# Shaping an antibody interface against ribosomal protein uL14

A surface that mixes hydrophobic side chains with lysines and glutamines poses a double problem: a binder must cover the nonpolar groups while compensating the polar ones for the water they lose. The site on large ribosomal subunit protein uL14 from Rickettsia bellii presented this mixture across β-strands and adjoining loops. The binder was an antibody Fv.

Target sequence: MIQMQSILEVADNSGAKKVMCIKVLGGSHHMVAKLGDVIVVSIKEAIPGGKVKKGDVYKGVIVRTKTGVVRADGSTIKFDKNALVLLNKQDEPIGTRVFGPVTRELRAKKYVRIMSLAEEVL

Starting Fv: VH: QVQLVQSGAEVKKPGASVKVSCKGSGYTSTNFLMHWVRQAPGQRLEWIGEIISALELTYYNQKFKGRVTLTVDISASTAYMELSSLRSEDTAVYYCARVFFEEPPEQRGAVWGQGTLVTVSS VL: DVVMTQSPLSLPVTPGEPASISCRSSQSLVNDEGINFLNWYLQKPGQSPQLLIYGASNRFSGVPDRFSGSGSGTDFTLKISRVEAEDVGVYYCMQYYQEPYTFGQGTKVEIK

Here is the predicted structure of the unmutated complex.
Amino acid sequence: MIQMQSILEVADNSGAKKVMCIKVLGGSHHMVAKLGDVIVVSIKEAIPGGKVKKGDVYKGVIVRTKTGVVRADGSTIKFDKNALVLLNKQDEPIGTRVFGPVTRELRAKKYVRIMSLAEEVL
Amino acid sequence: QVQLVQSGAEVKKPGASVKVSCKGSGYTSTNFLMHWVRQAPGQRLEWIGEIISALELTYYNQKFKGRVTLTVDISASTAYMELSSLRSEDTAVYYCARVFFEEPPEQRGAVWGQGTLVTVSS
Amino acid sequence: DVVMTQSPLSLPVTPGEPASISCRSSQSLVNDEGINFLNWYLQKPGQSPQLLIYGASNRFSGVPDRFSGSGSGTDFTLKISRVEAEDVGVYYCMQYYQEPYTFGQGTKVEIK
């Protein structure tokens, strides 16, 4: 599960490589974020000259988690690393590509554009 | 070299409002997270709330129940805290504090303003 | 609200000797990844607070290595291996695990 100070990999071509969670959105006393949730992050690693720079603050939607997502049939989809896609102020992807797999649970969270940019939807 | 400079001391009557400013220098980023903390004479520090300027998100300690408003002027690199319906127990030194995310990992209150004394007396 | 309790509240020390300050929280401050959401601050006379220790045990940049933090969950300790004259002031622990973020009462360290 993702909490404050969790490190996430960036799964898009924004130029950011790693981020740290600084705030979990979703109402009062929300301490834990799940796949499909939006968090506030700071950029910890970025390529020089990219769309984002180290120290910048963005929103991001979680697209992969190590703890995974539990489906209605009780099965769980888990990943080796936590990953997110960076969002602008309008909740749209900053990048134009999404690397690696995402899950169809993003549709229920209204992130269909991220699914359309992804290599694989599980 | 990064500094936070607050507005000067204020004396107010019960029922009035006060607006404290906190101007940042030594950086040009429009993305900052600002905490506000107060300290009544001889008392512990008390967290008032925070504002994330890039996202225009505010979080408040419920103790202040809508009496506090945090705002920013991004072009002036200045954060504001307004406290209304002042009471004698609001007499305190008010601090702004900025969290840096570049290095090391995220810490709360890494750079503090000099403090602003607000005295509420009848 | 998470209640933070420090002891002692007053700590007179002789320069060159060690000092130890305890901080206890009313609930656990550690997450599933072992991160403790506990900071230590020093407020020198007439100054703003300054960060000493973050995440229970990590020294902030520029903080002398005579300061060390330890503990996890609900019990935390700040140690000063050899107190110096510039170390006088009030020490606060703060939790940022859950809103509202809360501080301990403070421990006043002074030279006797």
């Amino acid at each position: 599960m993702i909490q404050m100070q969790s490190i996430l990999e960036v799964a898009d071509n924004s130029g950011a490589k790693k981020v740290m969670c600084i705030k979990v959105l979703g109402g009062s006393h929300h301490m834990v974020a799940k796949l499909g949730d939006v968090i506030v992050v700071s950029i910890k690693e970025a390529i020089p000259g990219g769309k984002v720079k180290k120290g910048d603050v963005y929103k991001g939607v979680i697209v992969r988690t190590k703890t995974g997502v539990v489906r209605a049939d009780g099965s769980t989809i888990k990943f080796d690393k936590n990953a997110l896609v960076l969002l602008n102020k309008q909740d749209e992807p900053i990048g134009t590509r999404v690397f690696g797999p995402v899950t169809r649970e993003l549709r229920a969270k209204k992130y269909v554009r991220i699914m359309s940019l992804a290599e694989e939807v599980l | 070299q990064v500094q936070l400079v607050q507005s000067g001391a204020e004396v107010k009557k019960p029922g009035a409002s006060v607006k404290v400013s906190c101007k940042g220098s030594g950086y040009t980023s429009t993305n900052f997270l600002m905490h506000w903390v107060r300290q009544a004479p001889g008392q512990r520090l008390e967290w008032i709330g925070e504002i994330i300027s890039a996202l225009e998100l505010t979080y408040y300690n419920q103790k202040f129940k809508g009496r506090v408003t945090l705002t920013v002027d991004i072009s002036a690199s200045t954060a504001y805290m307004e406290l209304s319906s002042l009471r004698s127990e609001d007499t305190a030194v008010y601090y702004c504090a900025r969290v840096f995310f570049e290095e090391p990992p995220e810490q709360r209150g890494a750079v503090w303003g000099q403090g602003t004394l607000v005295t509420v007396s009848s | 609200d998470v209640v933070m309790t420090q002891s002692p509240l007053s700590l007179p020390v002789t320069p060159g000797e060690p000092a130890s300050i305890s901080c206890r929280s009313s609930q656990s401050l550690v997450n599933d990844e072992g991160i403790n959401f506990l900071n230590w601050y020093l407020q020198k006379p007439g100054q703003s607070p300054q960060l000493l220790i973050y995440g229970a045990s990590n020294r902030f940049s520029g903080v002398p290595d005579r300061f060390s933090g330890s503990g996890s969950g609900t019990d935390f300790t700040l140690k000063i291996s050899r107190v110096e004259a510039e170390d006088v002031g009030v020490y606060y622990c703060m939790q940022y695990y859950q809103e509202p973020y809360t501080f301990g009462q403070g421990t006043k360290v002074e030279i006797k």

All structures and outcomes here were computed from predicted interfaces, not measured. Residues are numbered sequentially along each chain, not by an antibody convention.

In the starting model, heavy-chain Glu50 and light-chain Glu99 formed salt bridges with target Lys23. Heavy-chain Phe101 lay against target Ile22, Ser42 and Val57, while CDR-L1 covered target Gln3 to Gln5. Each candidate was compared with its parent, the best design up to that point.

## 1. Heavy-chain L55Q and F101V, light-chain N31T and E99K

Heavy-chain L55Q and F101V with light-chain N31T and E99K were strongly disfavored by the calculation. No reliable binding geometry emerged. Light-chain Lys99 replaced an acidic partner of target Lys23 with a like charge, and the heavy-chain changes reduced the nonpolar surface that had covered target Ile22, Val40 and Val57. Either effect could have contributed.

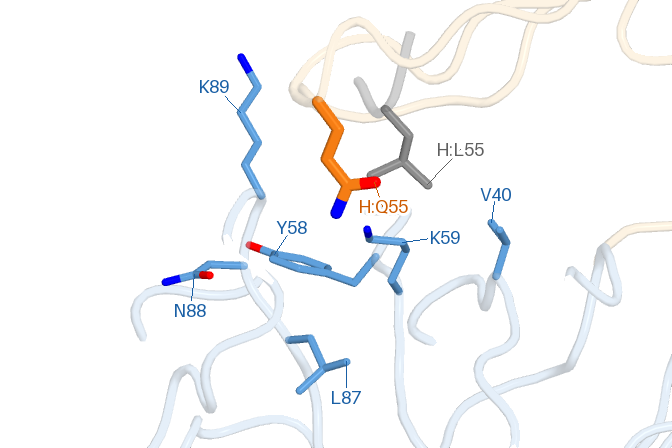
Heavy-chain L55Q, with the old side chain in gray, the new in orange, and target residues including Val40, Lys59 and Lys89 in blue. Each close-up shows one of several predicted models, with close polar atoms joined by dashes; the text counts only contacts that most of the models share.

## 2. Heavy-chain E56D, light-chain N31Y

Heavy-chain E56D with light-chain N31Y scored about level with the parent, which was retained. The shorter heavy-chain Asp56 still paired with target Lys89. Light-chain Tyr31 lay against target Met1 and Val32 instead of Gln3, while other light-chain contacts with target Gln5 were lost.

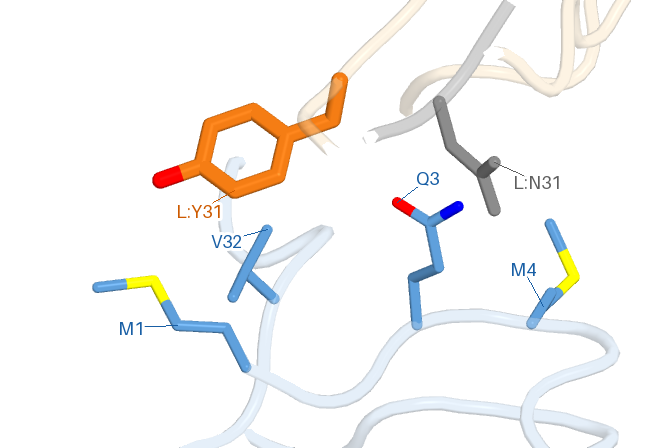
Light-chain N31Y with target Met1, Gln3, Met4 and Val32.

## 3. Heavy-chain E102Y, light-chain I35L

The calculation neither favored nor disfavored heavy-chain E102Y with light-chain I35L, and the parent stayed. In a shifted pose, heavy-chain Tyr102 settled against target Gln5, while light-chain Leu35 gave up the contact that isoleucine had made there. The gain and loss may have cancelled.

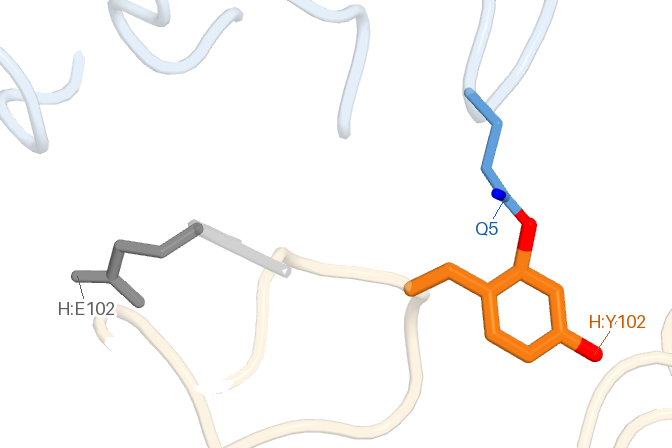
Heavy-chain E102Y with target Gln5, the old binder superimposed on the new pose.

## 4. Heavy-chain Y59E, light-chain Y96Q and Y97V

Heavy-chain Y59E with light-chain Y96Q and Y97V made little difference and was not kept. Heavy-chain Glu59 lay against target Lys23 as tyrosine had, forming no salt bridge despite its charge. Light-chain Gln96 lost the hydrogen bond to target Gln5, while light-chain Val97 packed against target Met31. These aromatic rings appeared replaceable, at least together.

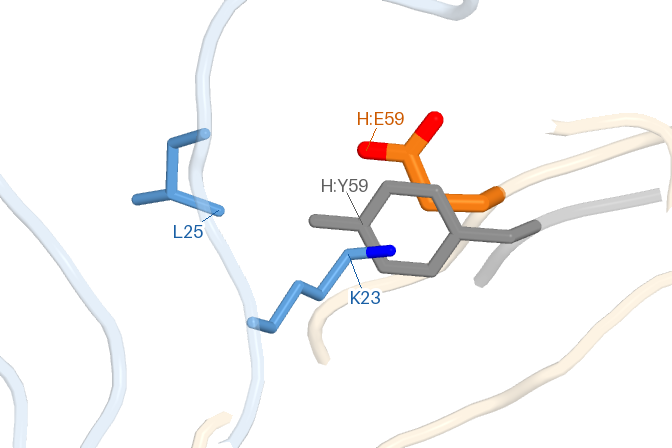
Heavy-chain Y59E with target Lys23 and Leu25.

## 5. Heavy-chain N31I and P105M, light-chain Y96M

With heavy-chain N31I and P105M and light-chain Y96M, the modelled interface deteriorated sharply. The Fv could not be placed with confidence. Methionine could not reproduce the hydrogen bond from light-chain Tyr96 to target Gln5, but earlier candidates had lost that bond without penalty. The original heavy-chain residues had only grazed the target, so the cause remained unclear.

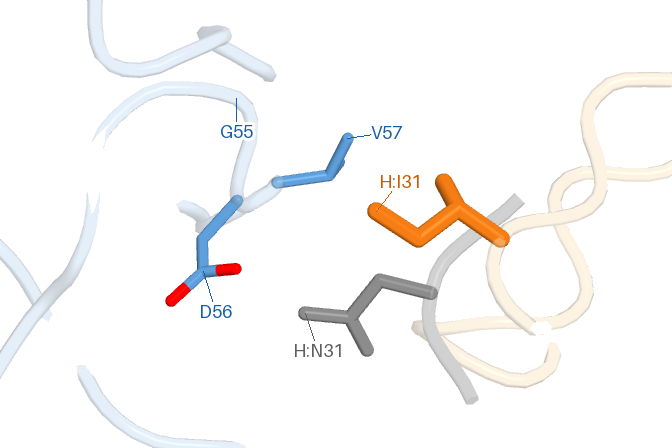
Heavy-chain N31I with target Gly55, Asp56 and Val57.

## 6. Heavy-chain N31I, light-chain Y101D

Heavy-chain N31I paired with light-chain Y101D was inferior by the score. Heavy-chain Asn31 had brushed target Asp56 and Val57, and light-chain Tyr101 had brushed target Lys23; neither replacement held a stable contact. Sharing N31I with candidate 5 cast suspicion on that isoleucine, although it was not tested alone.

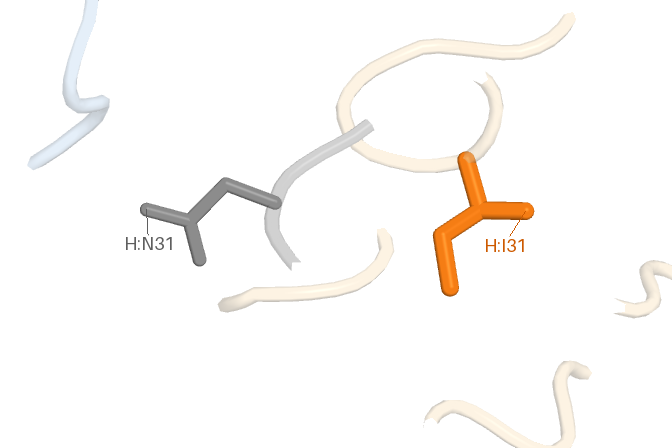
Heavy-chain N31I, the old binder superimposed on the new pose, with no target residue near enough to draw.

## 7. Heavy-chain L55M, E106V and R108M, light-chain E33V

Heavy-chain L55M, E106V and R108M with light-chain E33V left the score essentially unchanged, so the starting design remained the parent. In the heavy chain, Met55 spread across target Val57 to Lys59 and Lys89, and Val106 reached target Gln5. Heavy-chain Met108, however, lost arginine's hydrogen bond to the target Ile22 backbone, and light-chain Val33 found no lasting partner. New packing may have offset lost polar contacts.

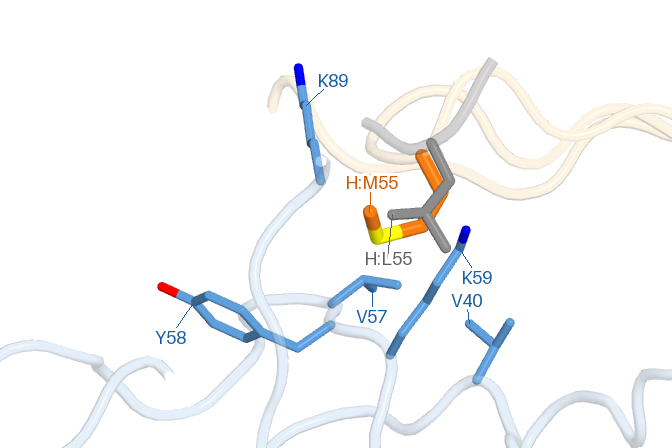
Heavy-chain L55M with target Val40, Val57, Tyr58, Lys59 and Lys89.

## 8. Light-chain N31Q and D32S

With light-chain N31Q and D32S, the modelled interface improved, and this candidate became the parent. Light-chain Asn31 had rested against target Gln3, whereas glutamine hydrogen-bonded to the target Met4 backbone. Light-chain Ser32 preserved the bond to target Gln3, which used the binder's backbone and so did not require aspartate. Satisfying a target backbone group plausibly helped, though removing the charge may also have mattered.

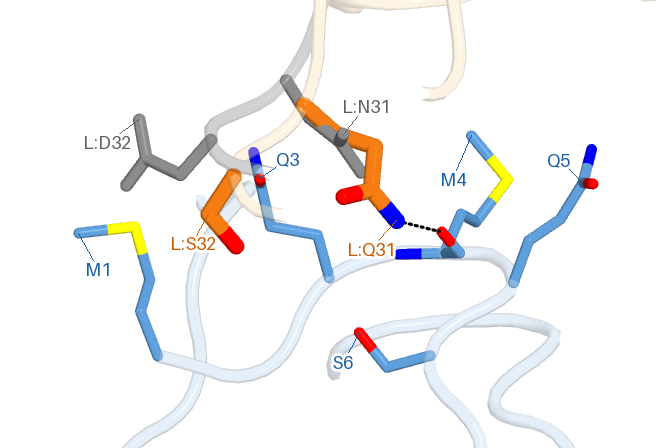
Light-chain N31Q and D32S with target Met1 and Gln3 to Ser6.

## 9. Heavy-chain N31S, E106D and Q107L, light-chain Y96G

Heavy-chain N31S, E106D and Q107L with light-chain Y96G were favored by the calculation, and all were carried forward. Heavy-chain Ser31 met target Asp56 as well as Val57, and light-chain Glu33 gained packing against target Ser6. Heavy-chain Leu107 and light-chain Gly96 made little or no contact.

In the parent, heavy-chain Glu106 had a hydrogen bond to target Ser42 and a salt bridge to target Lys44, and the shorter aspartate lost both. The contacts therefore did not readily explain the improvement.

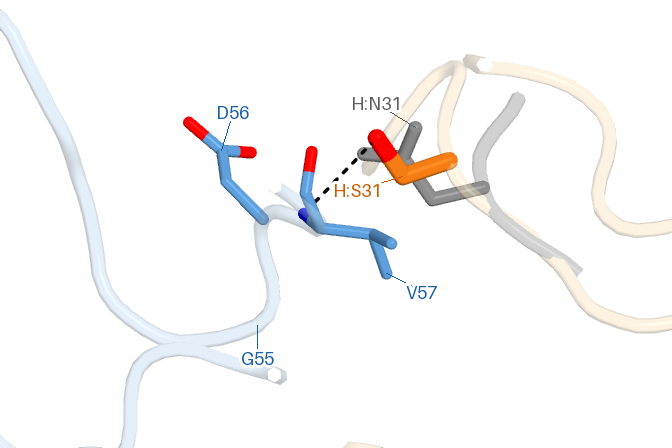
Heavy-chain N31S with target Gly55, Asp56 and Val57.

## 10. Heavy-chain S31N, light-chain Y97W

Heavy-chain S31N with light-chain Y97W was comparable to the parent and was not adopted. The restored heavy-chain Asn31 bonded to the target Val57 backbone but no longer packed against target Asp56. Light-chain Trp97 kept target Met31 and traded a hydrogen bond with target Gln3 for packing against target Met4. Serine thus seemed inessential at heavy-chain position 31.

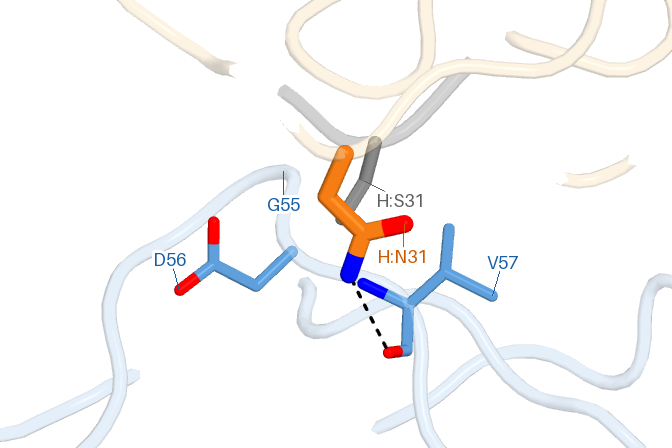
Heavy-chain S31N with target Gly55, Asp56 and Val57.

## 11. Heavy-chain E102D, light-chain I35N

The calculation disfavored heavy-chain E102D with light-chain I35N. Heavy-chain Asp102 engaged target Lys44, Lys54 and Gly55, where glutamate had held no stable contact, and light-chain Asn35 stayed against target Gln5. Elsewhere, heavy-chain Ser31 lost target Asp56 and Val57, and heavy-chain Phe101 lost target Ile22. The new contacts may have come at the cost of more valuable packing on the strands.

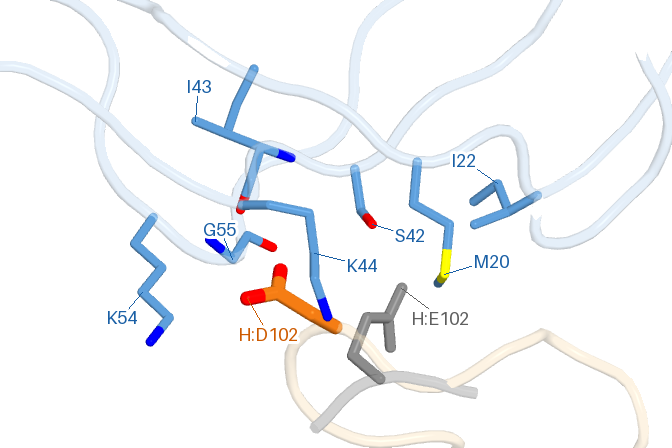
Heavy-chain E102D with target residues including Ile22, Lys44, Lys54 and Gly55.

## 12. Heavy-chain F32Y and P104D, light-chain Q31N and I35N

Heavy-chain F32Y and P104D with light-chain Q31N and I35N scored much like the parent, which stayed. Neither new heavy-chain residue engaged the target, and light-chain Asn35 only skimmed target Gln5. Light-chain Asn31 kept the bond to the target Met4 backbone, suggesting that either amide could serve in this background.

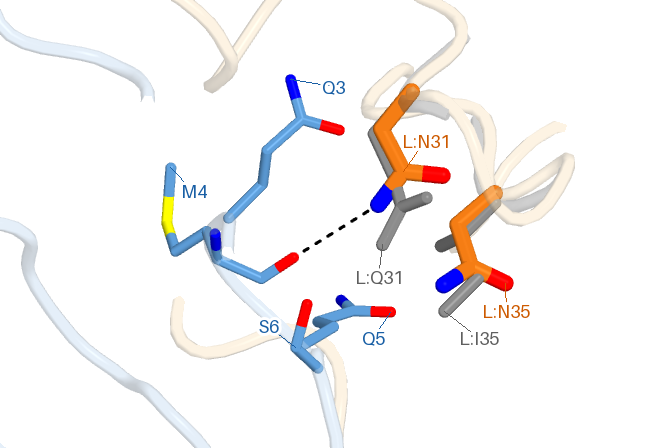
Light-chain Q31N and I35N with target Gln3 to Ser6.

## 13. Heavy-chain E102D, light-chain E33D, N36I and Y101H

Heavy-chain E102D with light-chain E33D, N36I and Y101H had no clear effect and was set aside. In the light chain, Asp33 lost the hydrogen bond to target Ser6, His101 lost the one to target Lys23, and position 36 remained out of contact. Heavy-chain Asp102 made only glancing contact. A regained salt bridge between heavy-chain Glu56 and target Lys89, with added packing on target Val40, may have compensated.

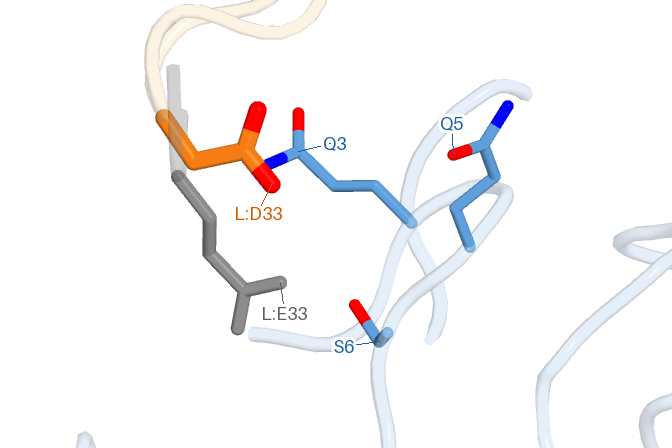
Light-chain E33D with target Gln3, Gln5 and Ser6.

## 14. Heavy-chain S31H and E103D, light-chain I35H

Heavy-chain S31H and E103D with light-chain I35H gave a candidate slightly superior by the score, and it became the parent. Heavy-chain His31 kept the packing against target Asp56 and Val57 and added a hydrogen bond to the latter's backbone. Light-chain His35 likewise kept target Gln5 and hydrogen-bonded to it, as an isoleucine side chain could not. Heavy-chain Asp103 had no lasting contact. Histidine's ability to pack and bond at once could account for the small gain.

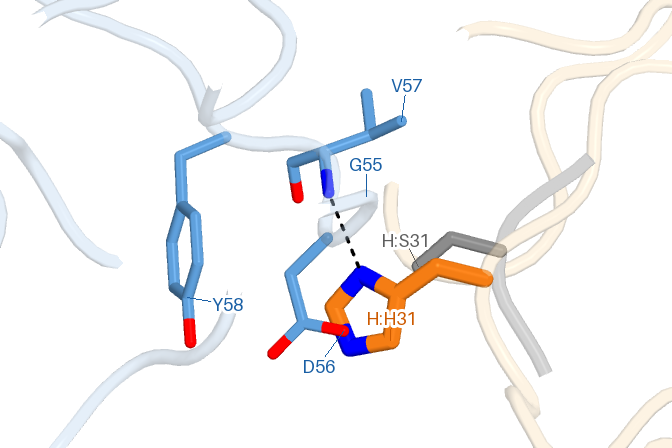
Heavy-chain S31H with target Gly55 to Tyr58.

## 15. Heavy-chain I52L, light-chain Q31H and Q98E

Heavy-chain I52L with light-chain Q31H and Q98E was far inferior by the score. Light-chain His31 bonded to target Gln3 instead of the Met4 backbone, light-chain Glu98 loosened from target Met31, and light-chain hydrogen bonds to target Gln5 and Ser6 disappeared. Heavy-chain Leu52 met target Val57 and heavy-chain Asp106 paired with target Lys44, but these gains apparently did not offset the disruption along the target's N-terminus.

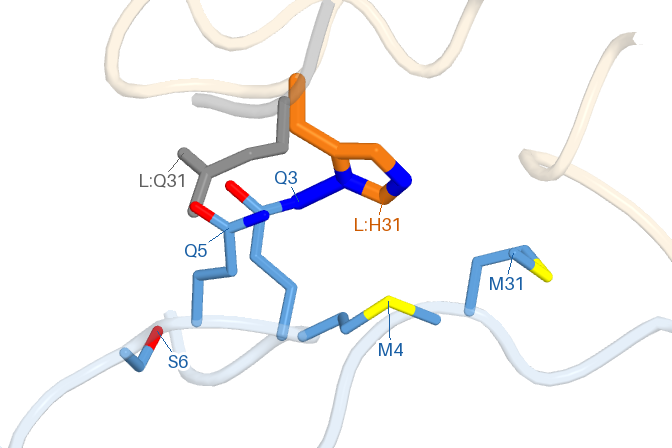
Light-chain Q31H with target Gln3 to Ser6 and Met31.

## The resulting design

Candidate 14 was the best overall and far superior to the start by the score, although its interface was predicted with only moderate confidence. It carried heavy-chain N31H, E103D, E106D and Q107L and light-chain N31Q, D32S, I35H and Y96G.

Final Fv: VH: QVQLVQSGAEVKKPGASVKVSCKGSGYTSTHFLMHWVRQAPGQRLEWIGEIISALELTYYNQKFKGRVTLTVDISASTAYMELSSLRSEDTAVYYCARVFFEDPPDLRGAVWGQGTLVTVSS VL: DVVMTQSPLSLPVTPGEPASISCRSSQSLVQSEGHNFLNWYLQKPGQSPQLLIYGASNRFSGVPDRFSGSGSGTDFTLKISRVEAEDVGVYYCMQGYQEPYTFGQGTKVEIK

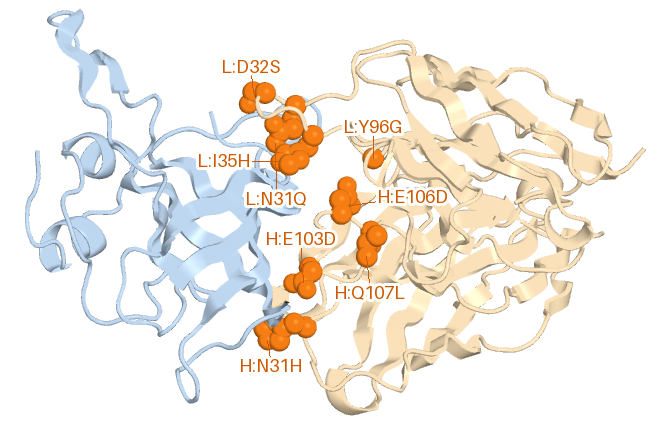
The final complex, with the target in pale blue, the binder in pale orange and side chains differing from the start as orange spheres.

## What the predictions favored

Because changes came in groups, the preferences at individual positions were inferences. Along the target's N-terminus, the predictions favored hydrogen-bonding residues in the light chain: an amide at 31 for the target Met4 backbone, serine at 32 for target Gln3, glutamate at 33 for target Ser6 and histidine at 35 for target Gln5. Light-chain Phe37 supplied aromatic packing beside them.

On the target's strands, the favored design kept hydrophobic heavy-chain Phe101 and Leu55, with a polar residue able to pack against target Val57 at heavy-chain position 31. Acidic heavy-chain Glu50 and light-chain Glu99 continued to pair with target Lys23.

The predictions argued against combinations that reversed the charge beside target Lys23 while reducing hydrophobic cover, placed isoleucine at heavy-chain position 31, or broke up the CDR-L1 hydrogen bonds to target Met4, Gln5 and Ser6 together. Extra contacts around target Lys44 did not make up for losses elsewhere.